# Problems in Nanobody Design: Reading an Interface One Step at a Time

The target is a DUF1311 domain-containing protein from Dyadobacter, and the binder is a nanobody.

Target sequence: MKKYLLASLIFLVSLNISFGQVNENSYAKAEKEINSVYQKILQEYATDKEFIKNLRSSQRLWIQFRDAEVKARYPDREPGYYSRVHSMCLANLKTELTNERIKTLRVWLAGIEEGNVCAGSVKRKH

Starting nanobody, the first incumbent: QVQLQESGGGLVQAGGSLRLSCAASGSISEVFNVGWYRQAPGKQRELVAHSNIFGDITYADSVKGRFTISRDNAKNTVYLQMNSLKPEDTAVYYCNADNSMFGTPSDEYWGQGTQVTVSS

Here is the predicted structure of the unmutated complex.
Amino acid sequence: MKKYLLASLIFLVSLNISFGQVNENSYAKAEKEINSVYQKILQEYATDKEFIKNLRSSQRLWIQFRDAEVKARYPDREPGYYSRVHSMCLANLKTELTNERIKTLRVWLAGIEEGNVCAGSVKRKH
Amino acid sequence: QVQLQESGGGLVQAGGSLRLSCAASGSISEVFNVGWYRQAPGKQRELVAHSNIFGDITYADSVKGRFTISRDNAKNTVYLQMNSLKPEDTAVYYCNADNSMFGTPSDEYWGQGTQVTVSS
Repeated sequence: MKKYLLASLIFLVSLNISFGQVNENSYAKAEKEINSVYQKILQEYATDKEFIKNLRSSQRLWIQFRDAEVKARYPDREPGYYSRVHSMCLANLKTELTNERIKTLRVWLAGIEEGNVCAGSVKRKH
Repeated sequence: QVQLQESGGGLVQAGGSLRLSCAASGSISEVFNVGWYRQAPGKQRELVAHSNIFGDITYADSVKGRFTISRDNAKNTVYLQMNSLKPEDTAVYYCNADNSMFGTPSDEYWGQGTQVTVSS
């Protein structure tokens, strides 16, 4: 019982340290990924000018929305108000919001099944 | 991969106009932030005009109302129209492109520069 409790405590402490570092790396990866996904969509759909215009407007507004969500969750406070791991909390929220946007954008790269009447501007699969 | 080449520089009298061109070897007009920078002898390179990937345009205060940045998607070319030129506009002008969405570019490209000289 003591050996399993000590191993569990060491495991939990190690996970917490690893999670903090992984979350900051995960945000950098999410930023790189959304930029890559967005650029691929612009290249693939370059001949659909109306879609490109609307996508650019949508992405611009999404950046403003994400930044506003972060400020709503973590408003500016006096120095010392937030905990020592506040930067990790910011990175976690930014990563979550950015990954949700990546998922939405990837629909244009993946395409929609043939026969789907809701495809809109999305290319057909296959 | 993307190569940028400026042209259209030269010697012009004060009050005159020049149009700089920046030809790209690949598509830059909808996937890159683009900008014009200038560097006078002994000074740091400074931003002149910038168009981000969303089409928002920013000018240096010293050139507002006189300079216009534009793109021609069909020609993969960025332009800087420079009107009402002054001797203090004398510099080497550089074209720049990068694909950053959040201010940390994955790819950044610079041209070789073109000399603009404005005489009194």

Structures and outcomes here are all computed: a structure prediction model's scoring of the interface, not a laboratory assay, settles each result. Residues are counted sequentially along each chain.

## Step 1: F54R, G55W, N99S

What happens if the incumbent takes F54R and G55W in CDR2 together with N99S in CDR3?

Prediction: the triple mutant scores below the incumbent, which stays. Binder F54 had packed on target Y38, Q59, R60 and I63, G55 only grazed R56, and the backbone of N99 hydrogen-bonded to N35. The model gives no reliable pose for the replacements. R54 would put positive charge near target R60, a likely handicap, though the three mutations cannot be separated.

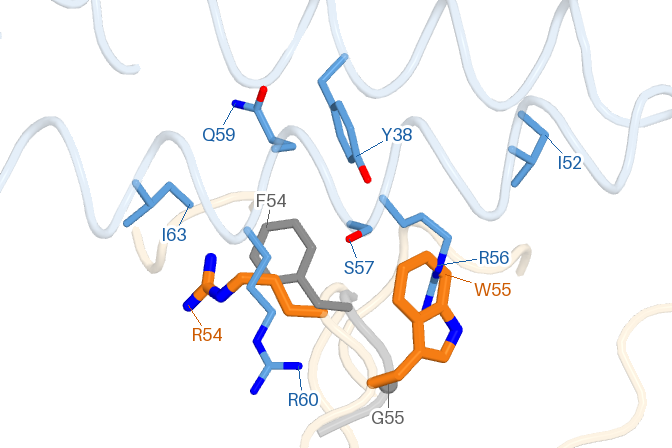
Close-up of F54R and G55W laid onto the earlier pose, with the old side chains gray, the new ones orange and target residues, including R56, Q59 and R60, blue. In every panel, a dashed line is a polar contact in that particular model; the description keeps to bonds found in a majority of the models.

## Step 2: I53F, F54S, F102Y

Can CDR2 take I53F and F54S while CDR3 takes F102Y?

Prediction: this combination is expected to hurt, so the incumbent is unchanged. Binder I53 had offered a backbone hydrogen bond to target R56, F54 its four-residue packing, and F102 a broad contact with E31, I34, W62, I63 and R66. No dependable pose replaces them. S54 is small and polar, so lost packing is a plausible cause, but blame cannot be divided among the three.

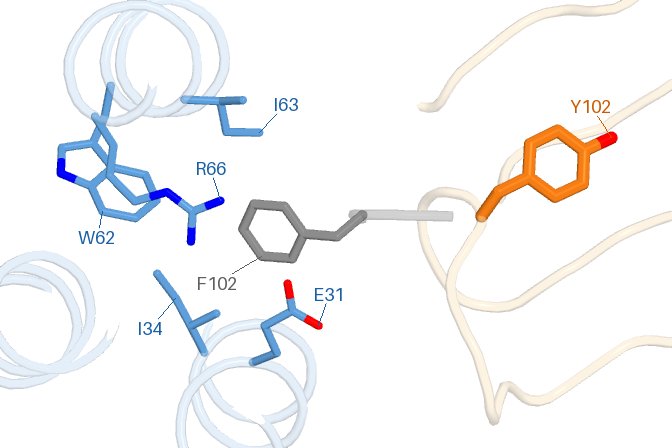
Close-up of F102Y laid onto the earlier pose, with target residues E31, I34, W62, I63 and R66.

## Step 3: F54Y

F54Y keeps the aromatic ring and adds a hydroxyl. Does that single change pay?

Prediction: no; predicted binding is reduced, and F54 remains. The original ring sat against target Y38, Q59, R60 and I63, whereas Y54 has no trustworthy modelled placement. Since this mutation stands alone, the loss belongs to it. The added polar group may be poorly accommodated here.

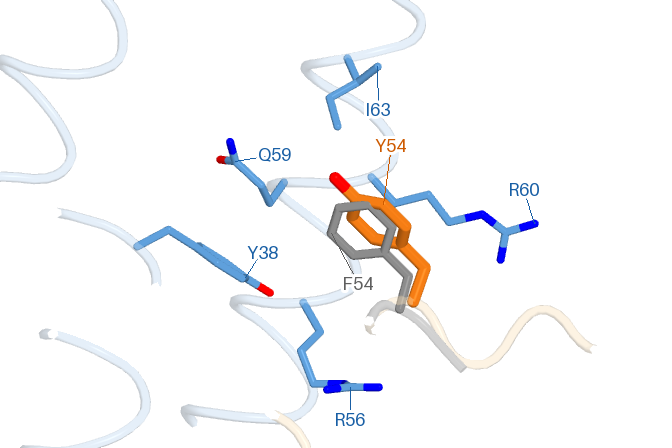
Close-up of F54Y laid onto the earlier pose, with target residues Y38, R56, Q59, R60 and I63.

## Step 4: F54L, S106G

Suppose position 54 stays greasy but loses its ring, through F54L, while S106G trims a CDR3 side chain. How does the pair fare?

Prediction: it comes out behind the incumbent, which is kept. F54 had its packing on target Y38, Q59, R60 and I63; S106 made only slight contact with N35. Neither new residue can be placed with confidence. Leucine lacks the flat aromatic face of phenylalanine, which may matter beside Y38 and R60, but S106G could also contribute.

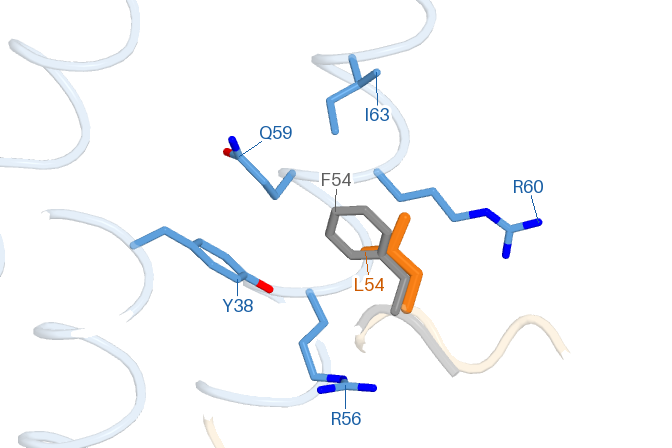
Close-up of F54L laid onto the earlier pose, with target residues Y38, R56, Q59, R60 and I63.

## Step 5: N99T, F102M

In CDR3, what do N99T and F102M do together?

Prediction: the pair scores below the incumbent, so both original residues stay. N99 had supplied a backbone hydrogen bond to target N35, and F102 had covered E31, I34, W62, I63 and R66. The model does not settle on a pose for T99 or M102. Methionine is nonpolar but not aromatic, a possible weakness near W62; the test cannot tell that apart from an effect of N99T.

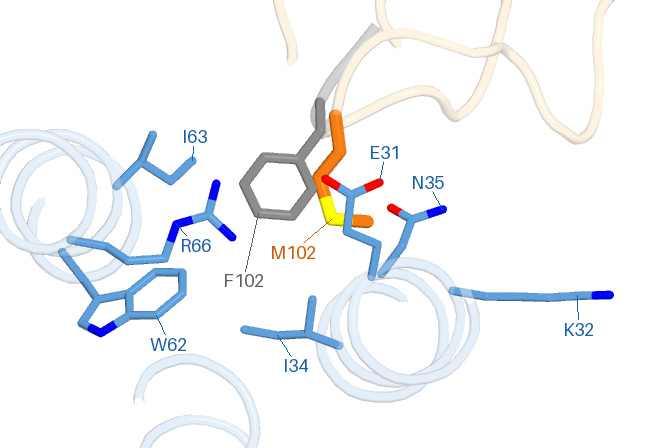
Close-up of F102M laid onto the earlier pose, with target residues E31, I34, N35, W62, I63 and R66.

## Step 6: S29I, F102L

Now S29I changes CDR1 while F102L changes CDR3. Is this pair worth carrying forward?

Prediction: yes; it comes out ahead and becomes the incumbent, now with I29 and L102. Position 29 has no steady target contact before or after. L102 still packs on target E31, W62, I63 and R66, but gives up I34. Elsewhere, binder S27 gains a hydrogen bond to Q43, and the M101 backbone gains one to N35. Those gains may offset the lost packing, but neither mutation can claim the credit alone.

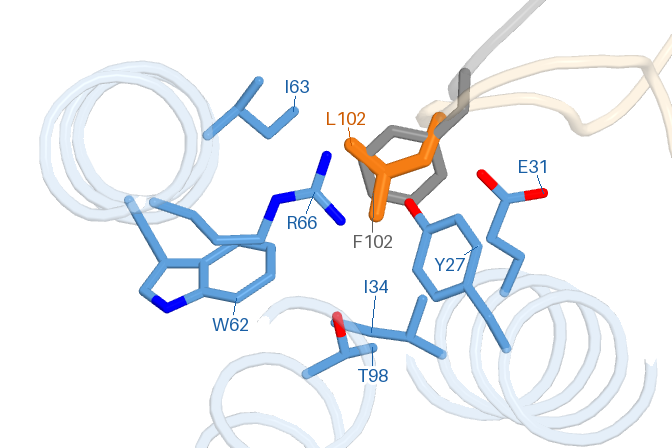
Close-up of F102L, with target residues E31, I34, W62, I63 and R66 among those drawn.

## Step 7: M101I, S106Y

Would M101I and S106Y improve the new incumbent's CDR3?

Prediction: predicted binding is reduced, and neither is adopted. Binder M101 had packed on target I34, Y38, Q59 and I63 with a backbone hydrogen bond to N35, while S106 touched K32. No firm pose emerges for I101 or Y106. Isoleucine is nonpolar like methionine, so polarity does not explain the loss; its different shape or the bulky Y106 might.

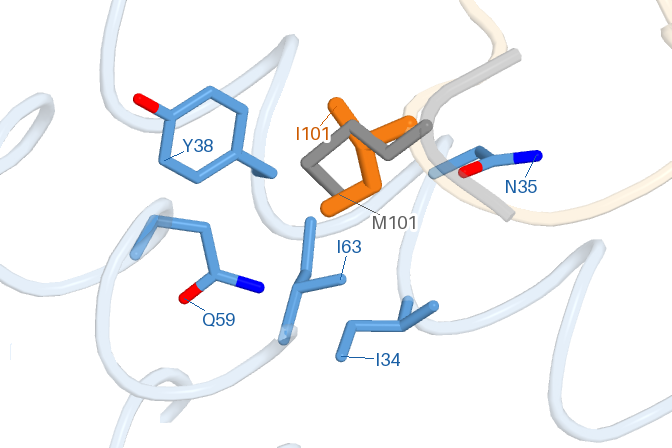
Close-up of M101I, with target residues I34, N35, Y38, Q59 and I63.

## Step 8: M101F, L102F

What if both neighbors become phenylalanine, through M101F and L102F?

Prediction: the double mutant scores far below the incumbent, so M101 and L102 stay. M101 had contacted target I34, Y38, Q59 and I63, plus N35 through its backbone; L102 had covered E31, W62, I63 and R66. The model offers no credible arrangement for the two rings. The bulk of F101 may be hard to accommodate, though the pair does not isolate it.

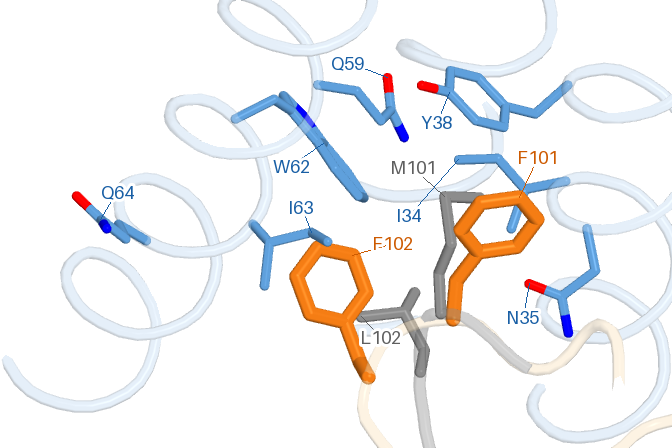
Close-up of L102F and M101F laid onto the earlier pose, with target residues I34, N35, Y38, Q59, W62 and I63 among those drawn.

## Step 9: V31F

In CDR1, does V31F gain anything from a larger nonpolar side chain?

Prediction: a great deal; it scores far above the incumbent and is carried forward. V31 had packed on target Q39 and L42. F31 packs on L42, A46 and I52, and its backbone hydrogen-bonds to Q39. The I28 backbone also gains a bond to Q43, while S27 loses its bond to Q43 and E30 its backbone bond to R56. The wider nonpolar contact is the likely benefit, and this mutation stands alone.

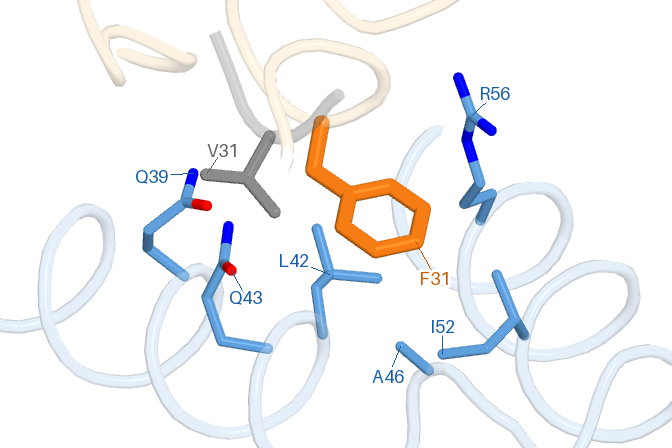
Close-up of V31F, with target residues Q39, L42, Q43, A46, I52 and R56.

## Step 10: S106D

S106D places a negative charge near target K32. Is the charge enough by itself?

Prediction: not here; the mutant comes out behind the incumbent, and S106 is retained. Both S106 and D106 pack on K32, and no salt bridge appears in the modelled contacts. The opportunity for charge pairing therefore seems unrealized, though the contacts do not explain why the score falls.

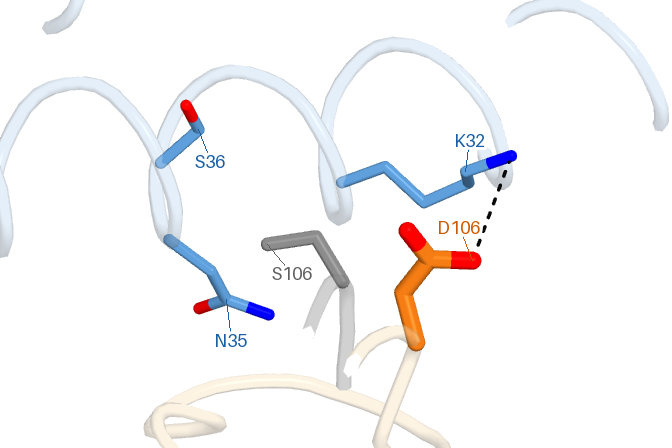
Close-up of S106D, with target residues K32, N35 and S36.

## Step 11: S100G, L102F, S106D

What happens when S106D returns alongside S100G and L102F?

Prediction: the trio is expected to help and becomes the incumbent, with G100, F102 and D106. F102 regains target I34 alongside E31, W62, I63 and R66. D106 now forms a salt bridge with K32 and a hydrogen bond to N35, while position 100 still only brushes N35. N99 gains a side-chain hydrogen bond to the N35 backbone, and F31 reaches R56; some CDR2 packing on Y38 and Q59 disappears. Opposite charges plausibly help at D106, but the gain belongs to the set.

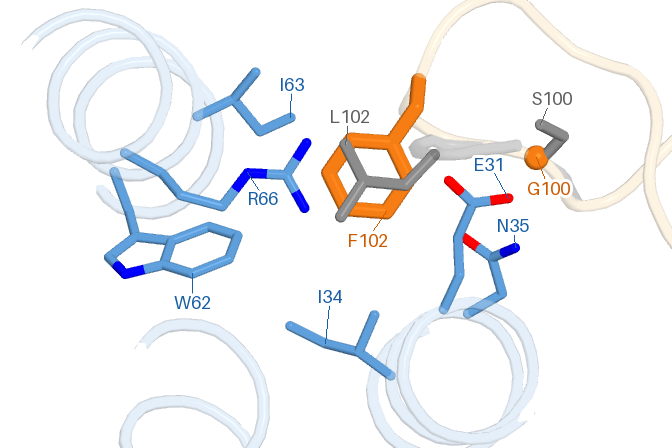
Close-up of L102F and S100G, with target residues E31, I34, N35, W62, I63 and R66.

## Step 12: F31Y, N99E

Can F31Y and N99E add useful polarity to this incumbent?

Prediction: the pair scores far below it, and F31 and N99 stay. Y31 keeps the backbone hydrogen bond to target Q39 and the packing on L42, I52 and R56, but loses A46. E99 packs on Q39 yet loses N99's hydrogen bonds to Q39 and the N35 backbone. F54 regains Q59. The lost polar contacts at 99 may outweigh that gain, although the two mutations remain entangled.

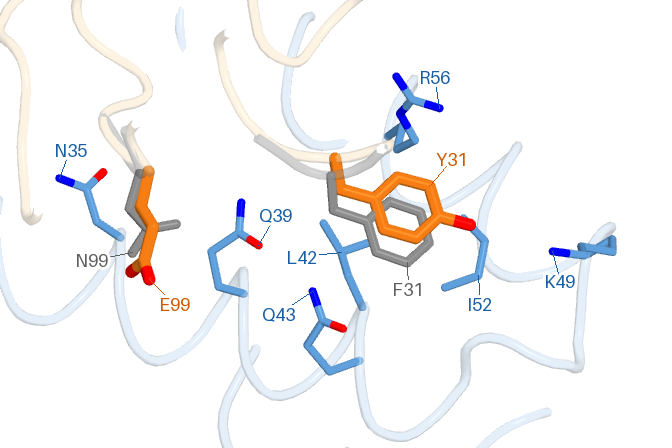
Close-up of F31Y and N99E, with target residues N35, Q39, L42, I52 and R56 among those drawn.

## Step 13: F31T, F54S, D106L

How does the interface respond to F31T, F54S and D106L together?

Prediction: predicted binding is greatly reduced; the incumbent survives. F31 had packed on target L42, A46, I52 and R56, F54 on R60 and I63, and D106 had paired with K32 and N35. None of the replacements has a convincing pose. Two aromatic rings and one negative charge are gone, a plausible basis for the large loss, with no way to rank their shares.

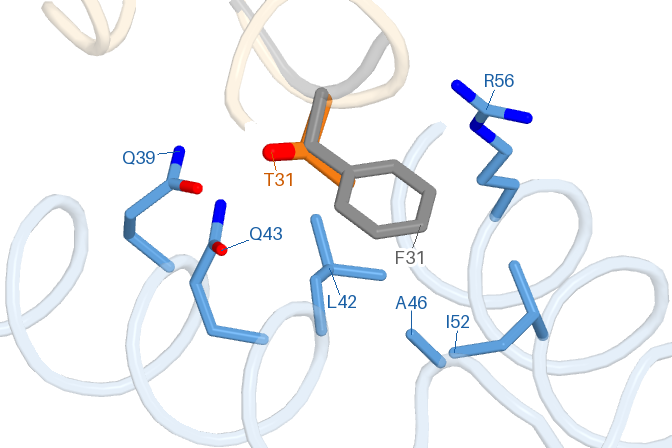
Close-up of F31T laid onto the earlier pose, with target residues Q39, L42, Q43, A46, I52 and R56.

## Step 14: S27A, N99T

Do S27A and N99T preserve the incumbent's polar edge?

Prediction: no; the pair comes out far behind and is dropped. S27 had barely met target Q43, but N99 had hydrogen-bonded to Q39 and the N35 backbone. Neither A27 nor T99 keeps a steady target contact, the whole pose shifts, and F31 loses R56. Threonine lacks asparagine's amide group, which may account for the lost bonding, though S27A is not ruled out.

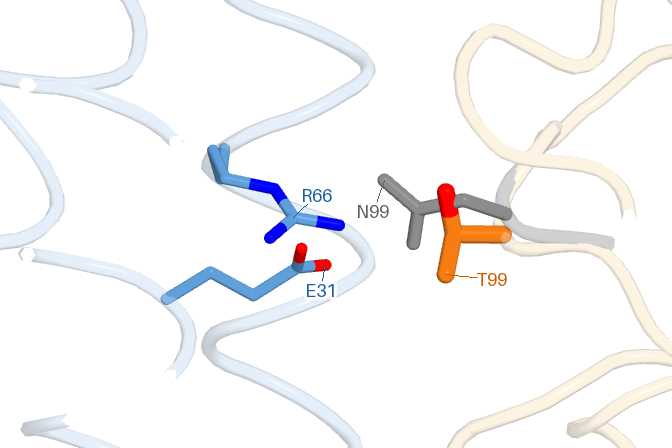
Close-up of N99T with the old binder laid onto the new pose, and target residues E31 and R66.

## Step 15: G100S, M101I

Should G100S restore serine while M101I alters its neighbor?

Prediction: this pair is expected to hurt badly, so G100 and M101 remain. S100 still only skims target N35. I101 keeps its backbone bond to N35 and packing on Y38, Q59 and I63, but loses I34. CDR2 regains contacts with Y38 and Q59, while the I28 backbone loses its bond to Q43. With so much retained, the contacts do not account for the size of the drop.

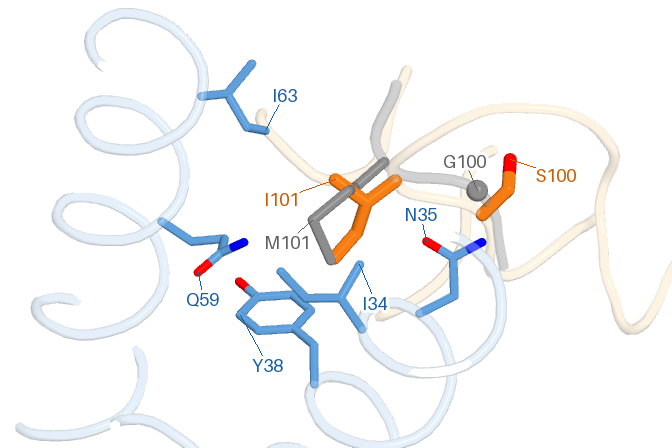
Close-up of M101I and G100S, with target residues I34, N35, Y38, Q59 and I63.

## Step 16: S27Q, F54Q

Could longer polar side chains work, using S27Q and F54Q?

Prediction: the double mutant scores far below the incumbent, which is unchanged. S27 had little contact with target Q43; F54 had packed on R60 and I63 with a backbone hydrogen bond to R60. Neither glutamine is placed convincingly. Replacing a nonpolar ring with a polar chain probably costs packing on I63, but S27Q may share responsibility.

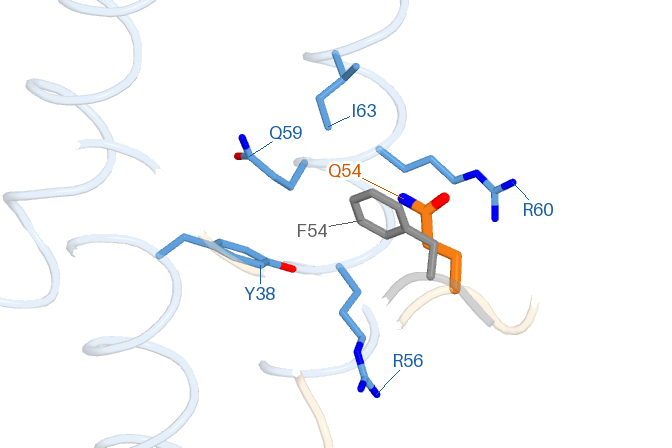
Close-up of F54Q laid onto the earlier pose, with target residues Y38, R56, Q59, R60 and I63.

## Step 17: F31R, N99E, D106F

What follows from F31R, N99E and D106F, which redistribute charge and bulk?

Prediction: the trio comes out far behind, and all three incumbent residues stay. They had supplied packing on target L42, A46, I52 and R56, hydrogen bonds to N35 and Q39, and a salt bridge with K32. No reliable pose takes their place. R31 would bring positive charge near R56, and F106 cannot pair with K32; both are plausible liabilities, not isolated causes.

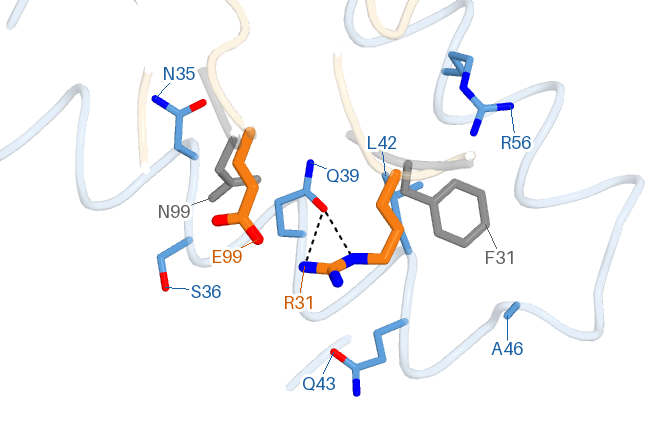
Close-up of F31R and N99E, with target residues N35, Q39, L42, A46 and R56 among those drawn.

## Step 18: D56M

Does D56M in CDR2 improve on an acidic side chain?

Prediction: no; this single mutation scores far below the incumbent, and D56 is kept. D56 had formed a salt bridge with target R60. M56 has no dependable pose and carries no charge to pair with that arginine, which is the likely reason for the loss.

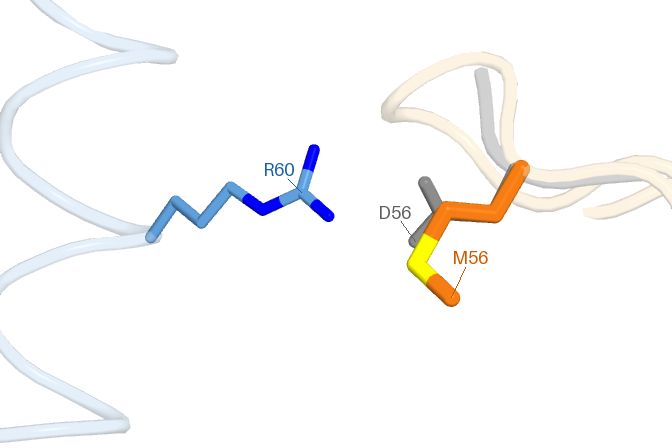
Close-up of D56M laid onto the earlier pose, with target residue R60.

## The design that remains

The best design overall is the incumbent from Step 11. Relative to the start it carries S29I, V31F, S100G and S106D, and it scores far above the start in the prediction.

Final nanobody: QVQLQESGGGLVQAGGSLRLSCAASGSIIEFFNVGWYRQAPGKQRELVAHSNIFGDITYADSVKGRFTISRDNAKNTVYLQMNSLKPEDTAVYYCNADNGMFGTPDDEYWGQGTQVTVSS

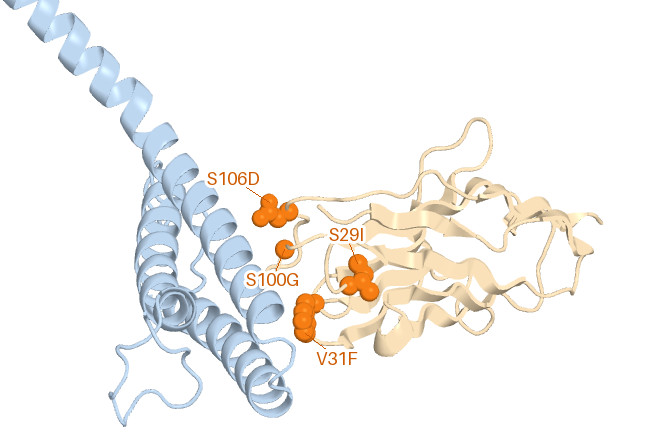
The whole final complex, with the target pale blue, the binder pale orange and the side chains that differ from the start shown as orange spheres.

## What this target wants from a binder

The predictions favor phenylalanine at binder position 31, over target L42, A46, I52 and R56. V31F is the clearest gain because it was tested alone; tyrosine, threonine and arginine all fared far worse there, but always with other mutations. At 54, keep phenylalanine: tyrosine alone scored lower, and every combination replacing F54 also lost.

Keep D56 opposite target R60; removing its charge alone was very costly. D106 is favored opposite K32 in the final setting, but its benefit depends on context, since S106D alone lost before succeeding with S100G and L102F.

N99 and M101 are best left alone. N99 bonds with N35 and Q39, and M101 spans I34, Y38, Q59 and I63. Every combination changing either one lost, though none isolates it. Position 102 wants a nonpolar side chain near W62 and I63: phenylalanine serves in the final design, leucine also served in an earlier incumbent, and the choice between them is unsettled. The separate values of I29 and G100 are also unresolved.

Above all, the predictions advise against trading the nonpolar contacts at 31 and 54 for polar or charged groups, or giving up the acids that face K32 and R60.